The site on this cyanobacterial fertility inhibition FinO-like protein is mostly β-strand, with small polar side chains, a hydrophobic patch and charges of both signs. A binder has to cover the patch while replacing the hydrogen bonds that the polar groups would otherwise make with water.

Target sequence: MDARSEITIKISGSLPPAKPAPNKKVEVELVDQNGLLFRVLLNGKSWRKAEANASEFAEWVASVSGKLAHNPETGFEIIDAGIQIFEKKKKDTTPVESDAVTESQASASA

Starting minibinder, 71 residues: SPENDYKLLATAPFVADGDVSPEQAEKSGIKLLREIKKESGVFSEIVLPAVEAISKYSPAFKAEADKIMNQ

In silico complex, binder last:
């Protein structure tokens, strides 16, 4: 049997605090709706971009996605993890908003 | 870099949940797929299901993804 675990944790409201980690990464802890704790290493540049977008966007959704792993010393981890953040679009009541095609979160991956 | 594979995999669920428009998913997905192609030149077993999931919401994404994956 070939089985693999992929996990996505969706985040809204606020981003968790991050600690510096080796190799230009940051470490974050995520707690899901069931109280499960996940430790995640993320690319530092990707994290800083997500922080900037979270500060800029009035409403946003984000995800942390990767391989689910378990370490006997540290518990659950998300390996090879990436973070995405999207601006949530409001229902249109003011069509003069010229940035309606904003995909800035997608273009920041460079 | 496998992080882009997992970002791509996570994209369609945002559309299904109503948090992201098909157009946002299309543009993000195309950018991610191009980066994956450039970085590795091959597509992992995660990429195909991710592409199929986004394609359900955007025929334009499907067309461009087919071109990128067949280069």
């Amino acid at each position: 049997m070939d089985a693999r675990s992929e996990i996505t944790i969706k985040i809204s409201g606020s981003l968790p605090p991050a600690k510096p980690a080796p190799n230009k990464k940051v470490e974050v802890e995520l707690v899901d709706q069931n109280g499960l704790l996940f430790r995640v290493l993320l690319n530092g540049k990707s994290w800083r971009k997500a922080e900037a977008n979270a500060s800029e966007f009035a409403e946003w959704v984000a995800s942390v996605s990767g391989k689910l792993a378990h370490n006997p010393e540290t518990g659950f981890e998300i390996i090879d993890a990436g973070i995405q953040i999207f601006e949530k679009k409001k229902k249109d009541t003011t069509p003069v908003e010229s940035d309606a095609v904003t995909e800035s979160q997608a273009s920041a991956s460079a | 870099s496998p992080e882009n594979d997992y970002k791509l995999l996570a994209t369609a669920p945002f559309v299904a949940d109503g948090d992201v428009s098909p157009e946002q998913a299309e543009k993000s997905g195309i950018k991610l797929l191009r980066e994956i192609k450039k970085e590795s030149g091959v597509f992992s077993e995660i990429v195909l299901p991710a592409v199929e999931a986004i394609s359900k919401y955007s025929p334009a994404f499907k067309a461009e993804a087919d071109k990128i994956m067949n280069q």

The binder lays helix 1 across the strands, with further contacts from a loop and helices 2 and 3. All structures and outcomes here are computed: a prediction of the interface judges each design, and nothing is measured. Every edit is to the binder and is made on the running best.

## Round 1: E45Y and A53I

Both edits lie in helix 3, where E45 forms a salt bridge with target R4 and A53 has no consistent contact. Predicted binding is far stronger, and this becomes the running best. Y45 lies against R4, as aromatic rings often do with arginine, while I53 stays off the target. New hydrogen bonds join the backbone of binder A10 to target S65 and that of binder D19 to target K89, so better overall seating may contribute.

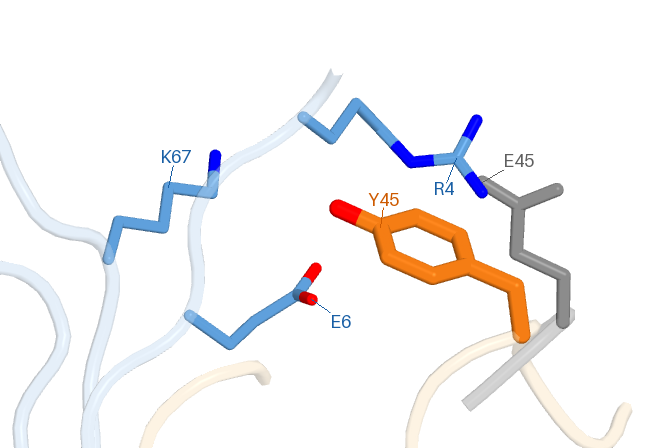
E45Y near target R4, E6 and K67, with the old side chain gray, the new one orange and target residues blue. Throughout, dashed lines are the polar contacts of just the one model drawn; some don't hold up in repeat predictions, and the text doesn't count them.

## Round 2: K7M and L9I

In helix 1, K7 hydrogen-bonds to target S46 and rests on G82 and Q84, while L9 contacts target S65. The variant ranks far worse and is dropped. M7 cannot make the S46 bond, I9 only grazes the target, and binder A10 loses its bond to S65. This combination appears to unsettle the helix.

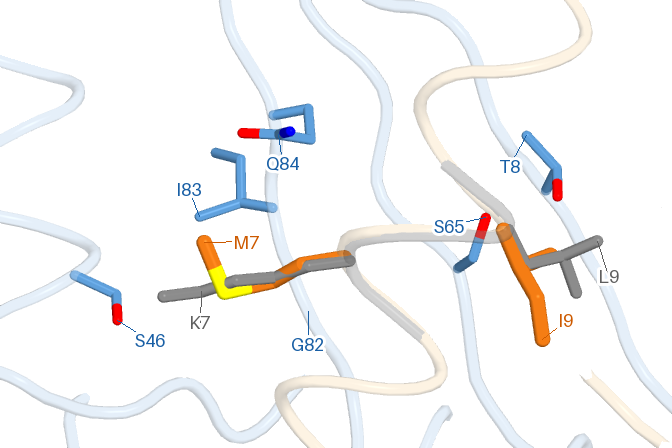
K7M and L9I near target S46, S65, G82 and Q84.

## Round 3: A10T and T11Q

Midway along helix 1, A10 sits against target S63 and Q84, its backbone bonded to S63 and S65. T11 bonds to target Q84 and touches F86. The edits are predicted to impair binding severely, and no reliable pose emerges. Larger side chains probably crowd this close approach.

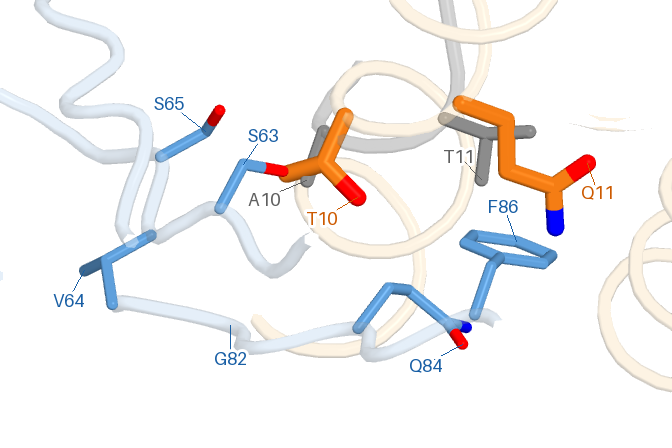
A10T and T11Q near target S63, S65, Q84 and F86.

## Round 4: Y6L and L32Y

Y6, in helix 1, spans target E6, S65, G66, K67 and D80; L32, in helix 2, just brushes target Q84. Predicted binding is much weaker, and the binder's placement becomes uncertain. Leucine plausibly cannot cover the surface that the flat ring does, though L32Y may share the blame.

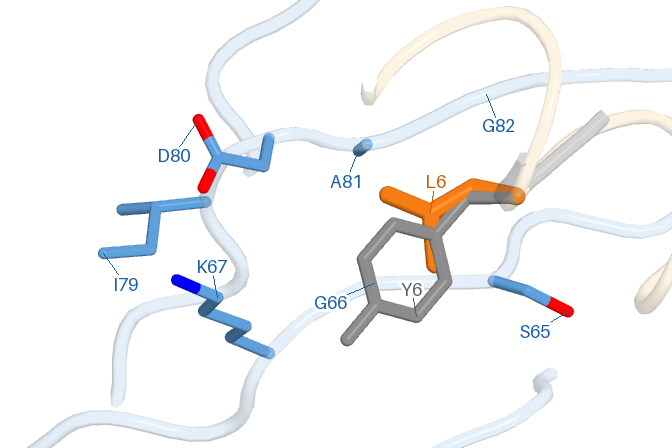
Y6L laid onto the earlier design's pose, near target S65, G66, K67 and D80.

## Round 5: Y6K and Y45L

These edits remove the tyrosine covering target G66 and its neighbors, and the one against target R4. The result is far inferior by the score, with no dependable pose. Both aromatic contacts are gone, and K6 could also be repelled by target K67.

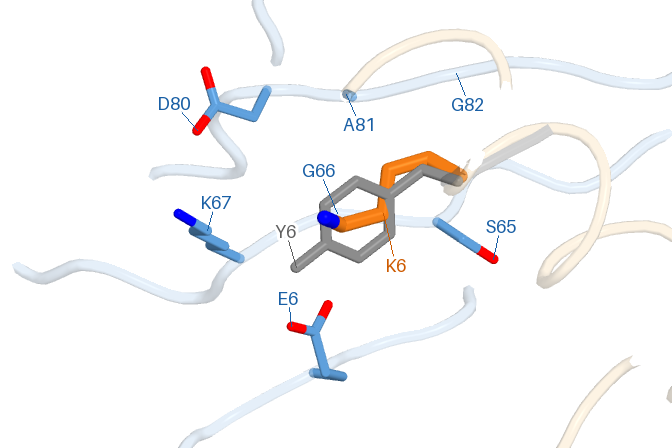
Y6K near target E6, G66, K67 and D80.

## Round 6: Y6L and L32M

Leucine again replaces the ring over target G66, while the marginal contact with target Q84 passes to methionine. This design ranks far worse and cannot be placed with confidence. A milder substitution at 32 brings no rescue, which casts suspicion on Y6L without isolating it.

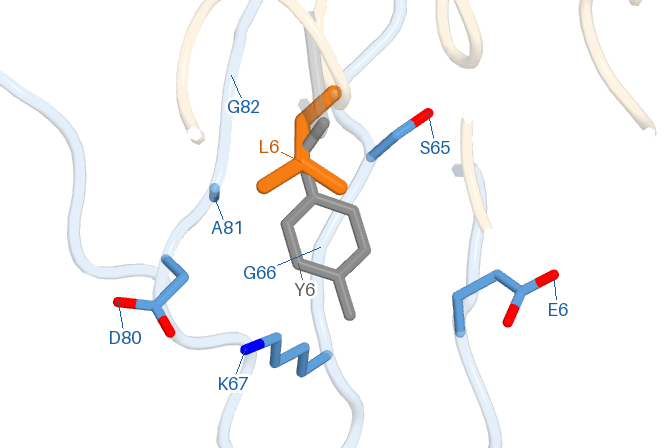
Y6L near target E6, S65, G66 and K67.

## Round 7: Y6Q and Y45W

Y6, spanning target E6 to D80 across the site, becomes a polar amide, and Y45, against target R4, gains a larger ring. Predicted binding is far weaker. Q6 hydrogen-bonds to target E6, S65 and the G66 backbone but leaves K67 and D80, and W45 hardly reaches R4. Binder K7, A10 and D19 each lose a hydrogen bond, suggesting that the new polar contacts come at the cost of overall fit.

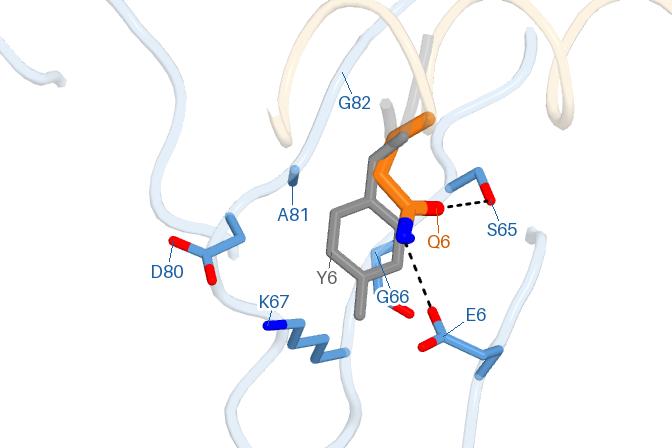
Y6Q near target E6, S65 and G66.

## Round 8: K7M and F14L

K7 bonds to target S46, and F14, further along helix 1, covers target K10, V61, A62, S63 and F86. The pair is predicted to improve binding and is carried forward. M7 gives up the S46 bond, while L14 keeps the same neighbors. Binder P13 now reaches target T8, and binder D19 gains a salt bridge with K10 and contact with V61. Since K7M also featured in round 2, the smaller leucine is the likelier benefit, perhaps letting this end settle closer.

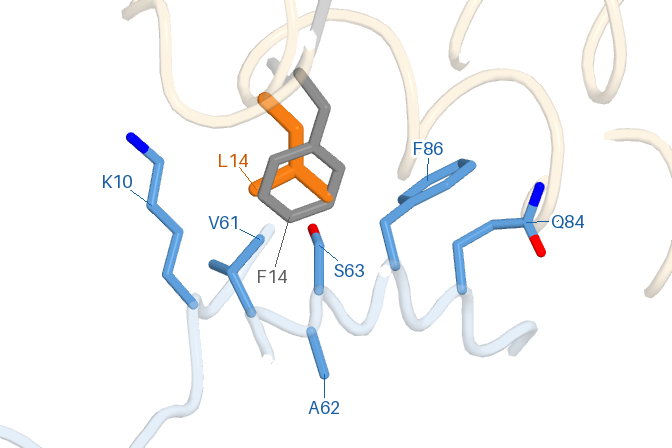
F14L near target K10, V61, S63 and F86.

## Round 9: D17P and L32F

D17, late in helix 1, forms a salt bridge with target K10, and L32 skims target Q84. The variant ranks far worse and yields no trustworthy pose. Proline removes the charge and may distort the helix; the part played by F32 is unresolved.

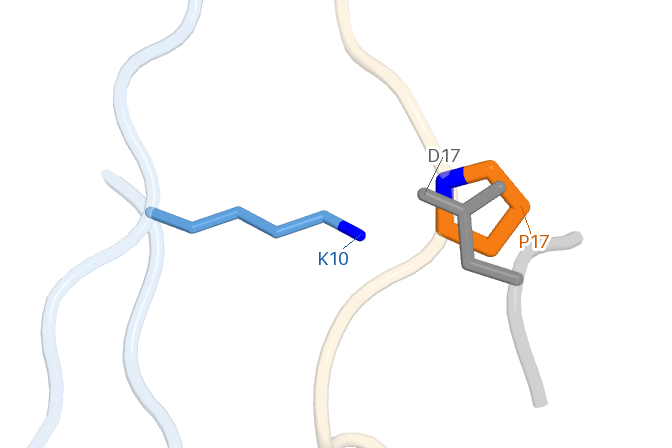
D17P laid onto the earlier design's pose, near target K10.

## Round 10: Q24L and L32F

In helix 2, Q24 rests on target F86 and bonds to the E87 backbone, while L32 lies at the fringe of Q84. The edits are predicted to impair binding greatly. L24 cannot hydrogen-bond and scarcely meets F86, F32 remains marginal, and binder T11 loses its bond to Q84. The amide at 24 may help anchor this side of the interface.

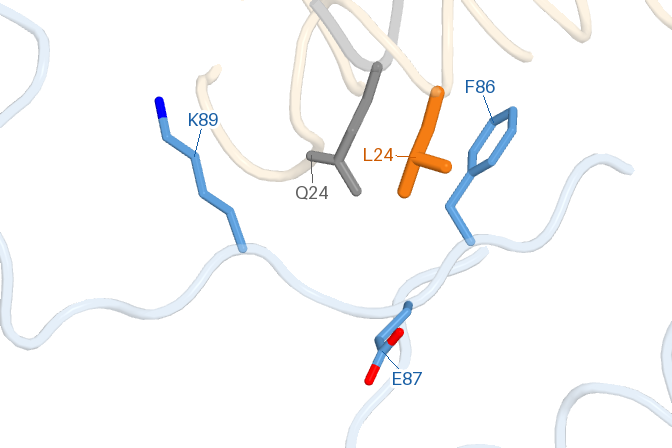
Q24L near target F86, E87 and K89.

## Round 11: P2E and E3R

At the start of helix 1, P2 contacts target D80, and E3 touches target N43 and bonds to S46. By the score, the design is far inferior. E2 gains a salt bridge with target K67 but sits near the like-charged D80, and R3 bonds to N43 in place of S46. Repulsion and the lost bond may outweigh the gains.

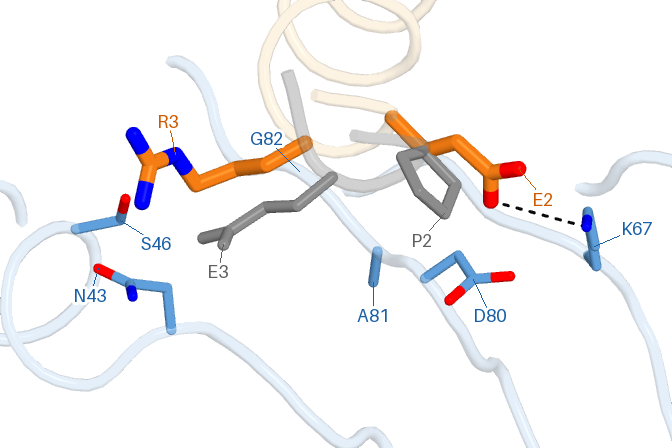
P2E and E3R near target N43, S46, K67 and D80.

## Round 12: K31A and L32E

In helix 2, K31 lies near the like-charged target K49, and L32 has slight contact with Q84. Predicted binding is weaker. A31 removes the repulsion and E32 stays peripheral, but binder E3 trades target N43 and S46 for K25 and the like-charged D80. Local contacts do not explain that distant shift.

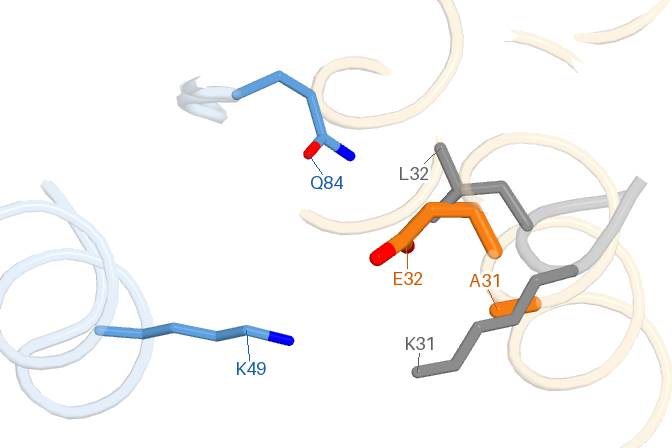
K31A and L32E near target K49 and Q84.

## Round 13: Q24Y and L32V

Q24, bonded to the target E87 backbone, becomes aromatic, and L32, beside target Q84, shrinks. The pair ranks far worse. Y24 keeps contact with target F86 but loses the backbone bond, and V32 remains marginal. As in round 10, a greasier side chain seems a poor substitute for the amide.

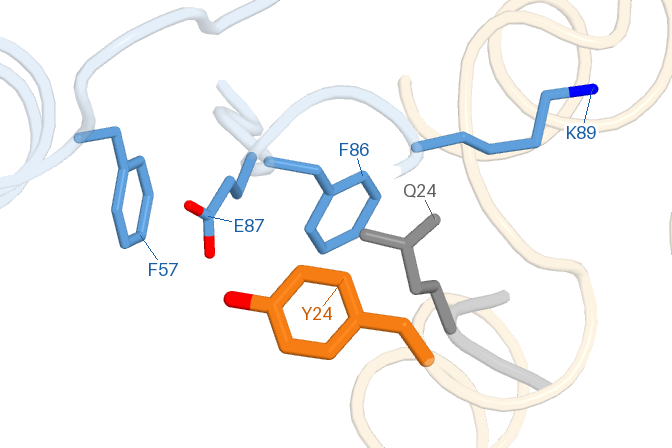
Q24Y near target F86, E87 and K89.

## Round 14: L14F and L32F

Phenylalanine returns to position 14, over target V61 and F86, and also replaces L32 beside target Q84. Predicted binding is much weaker, with no convincing pose. This fits a preference for L14, but L32F has accompanied two other large losses and could be responsible.

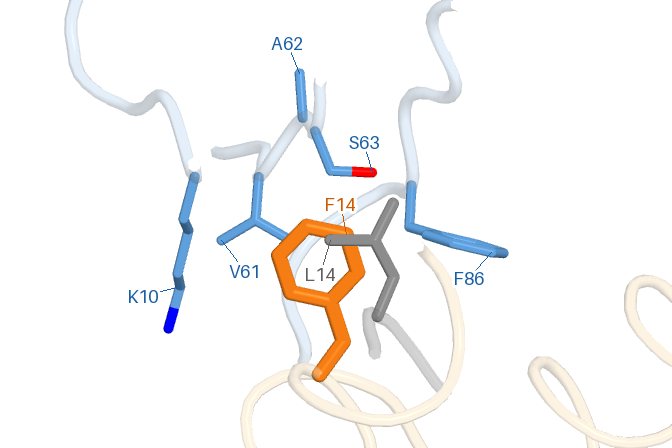
L14F near target K10, V61, S63 and F86.

## Round 15: M7K and L9I

M7 rests on target G82 and Q84, and L9 on target S65. The variant ranks better and becomes the running best. K7 recovers the bond to target S46, a plausible source of the gain, although binder P13 leaves T8 and Y45 loses a bond to E6. I9 holds onto S65, unlike in round 2, so its effect apparently depends on the residues at 7 and 14.

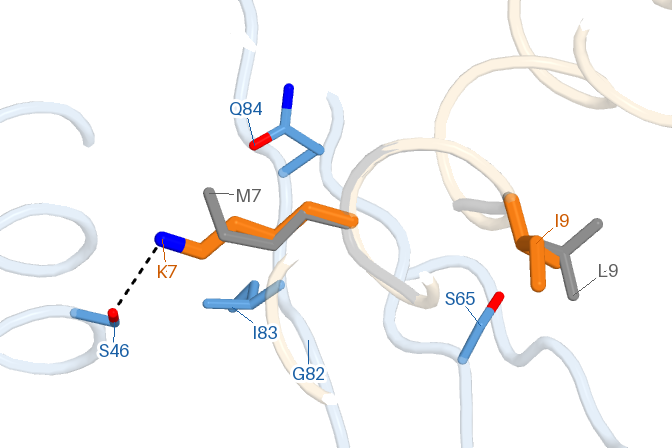
M7K and L9I near target S46, S65, G82 and Q84.

## Round 16: D17L and I46M

D17 pairs with target K10, and I46, in helix 3, only grazes target E6. The edits are predicted to impair binding and are discarded. M46 makes fuller contact with E6, but L17 forfeits the salt bridge and binder T11 loses its bond to Q84. Together with round 9, this suggests that K10 favors an acidic partner.

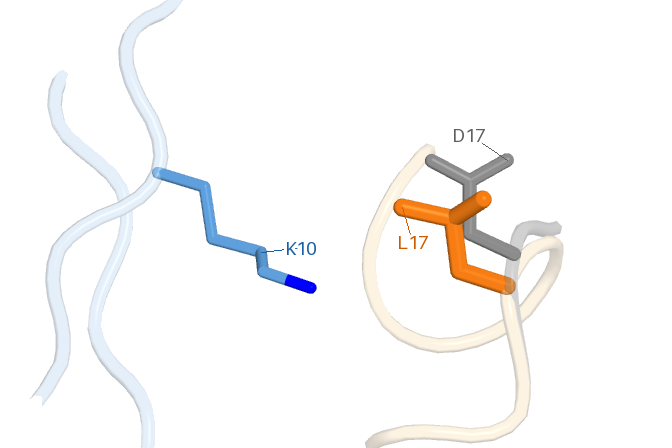
D17L near target K10.

## Round 17: A10L and Y45E

A10 bonds through its backbone to target S63 and S65, and Y45 both touches and hydrogen-bonds to target R4. The design is far inferior by the score. L10 touches more residues but loses both backbone bonds, binder I9 and T11 lose contacts, and E45 fails to engage R4. As with threonine, extra bulk at 10 probably pushes the helix off the strands.

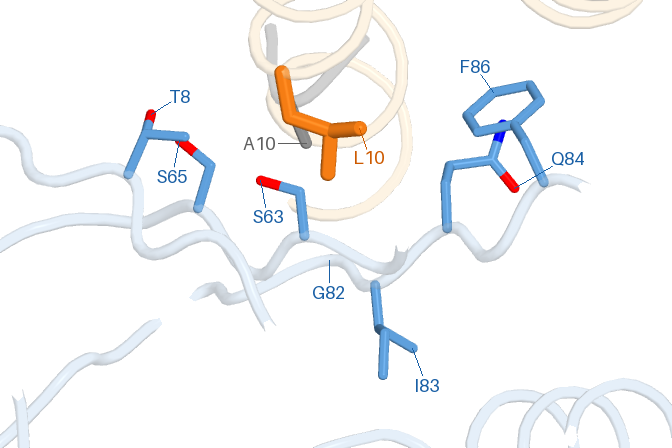
A10L near target S63, S65, I83 and Q84.

## Round 18: K7N and L32I

K7 reaches target S46 across G82 and Q84, while L32 brushes Q84. The variant ranks worse and is not kept. The shorter N7 bonds to the target I83 backbone instead of S46, and I32 remains peripheral. Lost reach may matter, as may the change at 32.

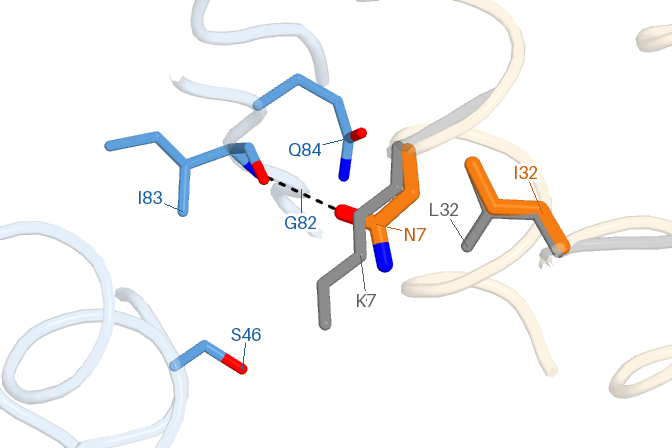
K7N and L32I near target S46, I83 and Q84.

## What the predictions favor

The best design overall comes from round 15 and carries L9I, F14L, E45Y and A53I. It ranks far better than the start, with a confidently predicted interface.

Final sequence: SPENDYKLIATAPLVADGDVSPEQAEKSGIKLLREIKKESGVFSYIVLPAVEIISKYSPAFKAEADKIMNQ

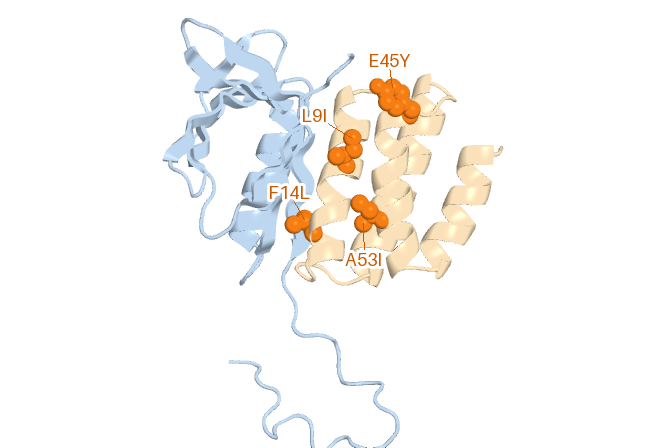
The final complex, with the target pale blue, the binder pale orange and side chains that differ from the start as orange spheres.

Because edits came in pairs, single-position preferences are inferences. The predictions favor an interface carried by helix 1: tyrosine at 6 over target G66, lysine at 7 reaching S46, a small alanine at 10 whose backbone meets S63 and S65, threonine at 11 bonded to Q84, leucine at 14 beside F86, and aspartate at 17 facing K10. Around it, they favor P2 and E3, glutamine at 24 for the target E87 backbone, and tyrosine at 45 against target R4.

They disfavor bulk at 10, loss of the ring at 6, an acid at 2 beside target D80, and trading the polar partners at 17 and 24 for hydrophobic ones. L32 is best left alone: it hardly meets the target, yet every variant that changes it ranks worse, perhaps because it supports the binder's own fold.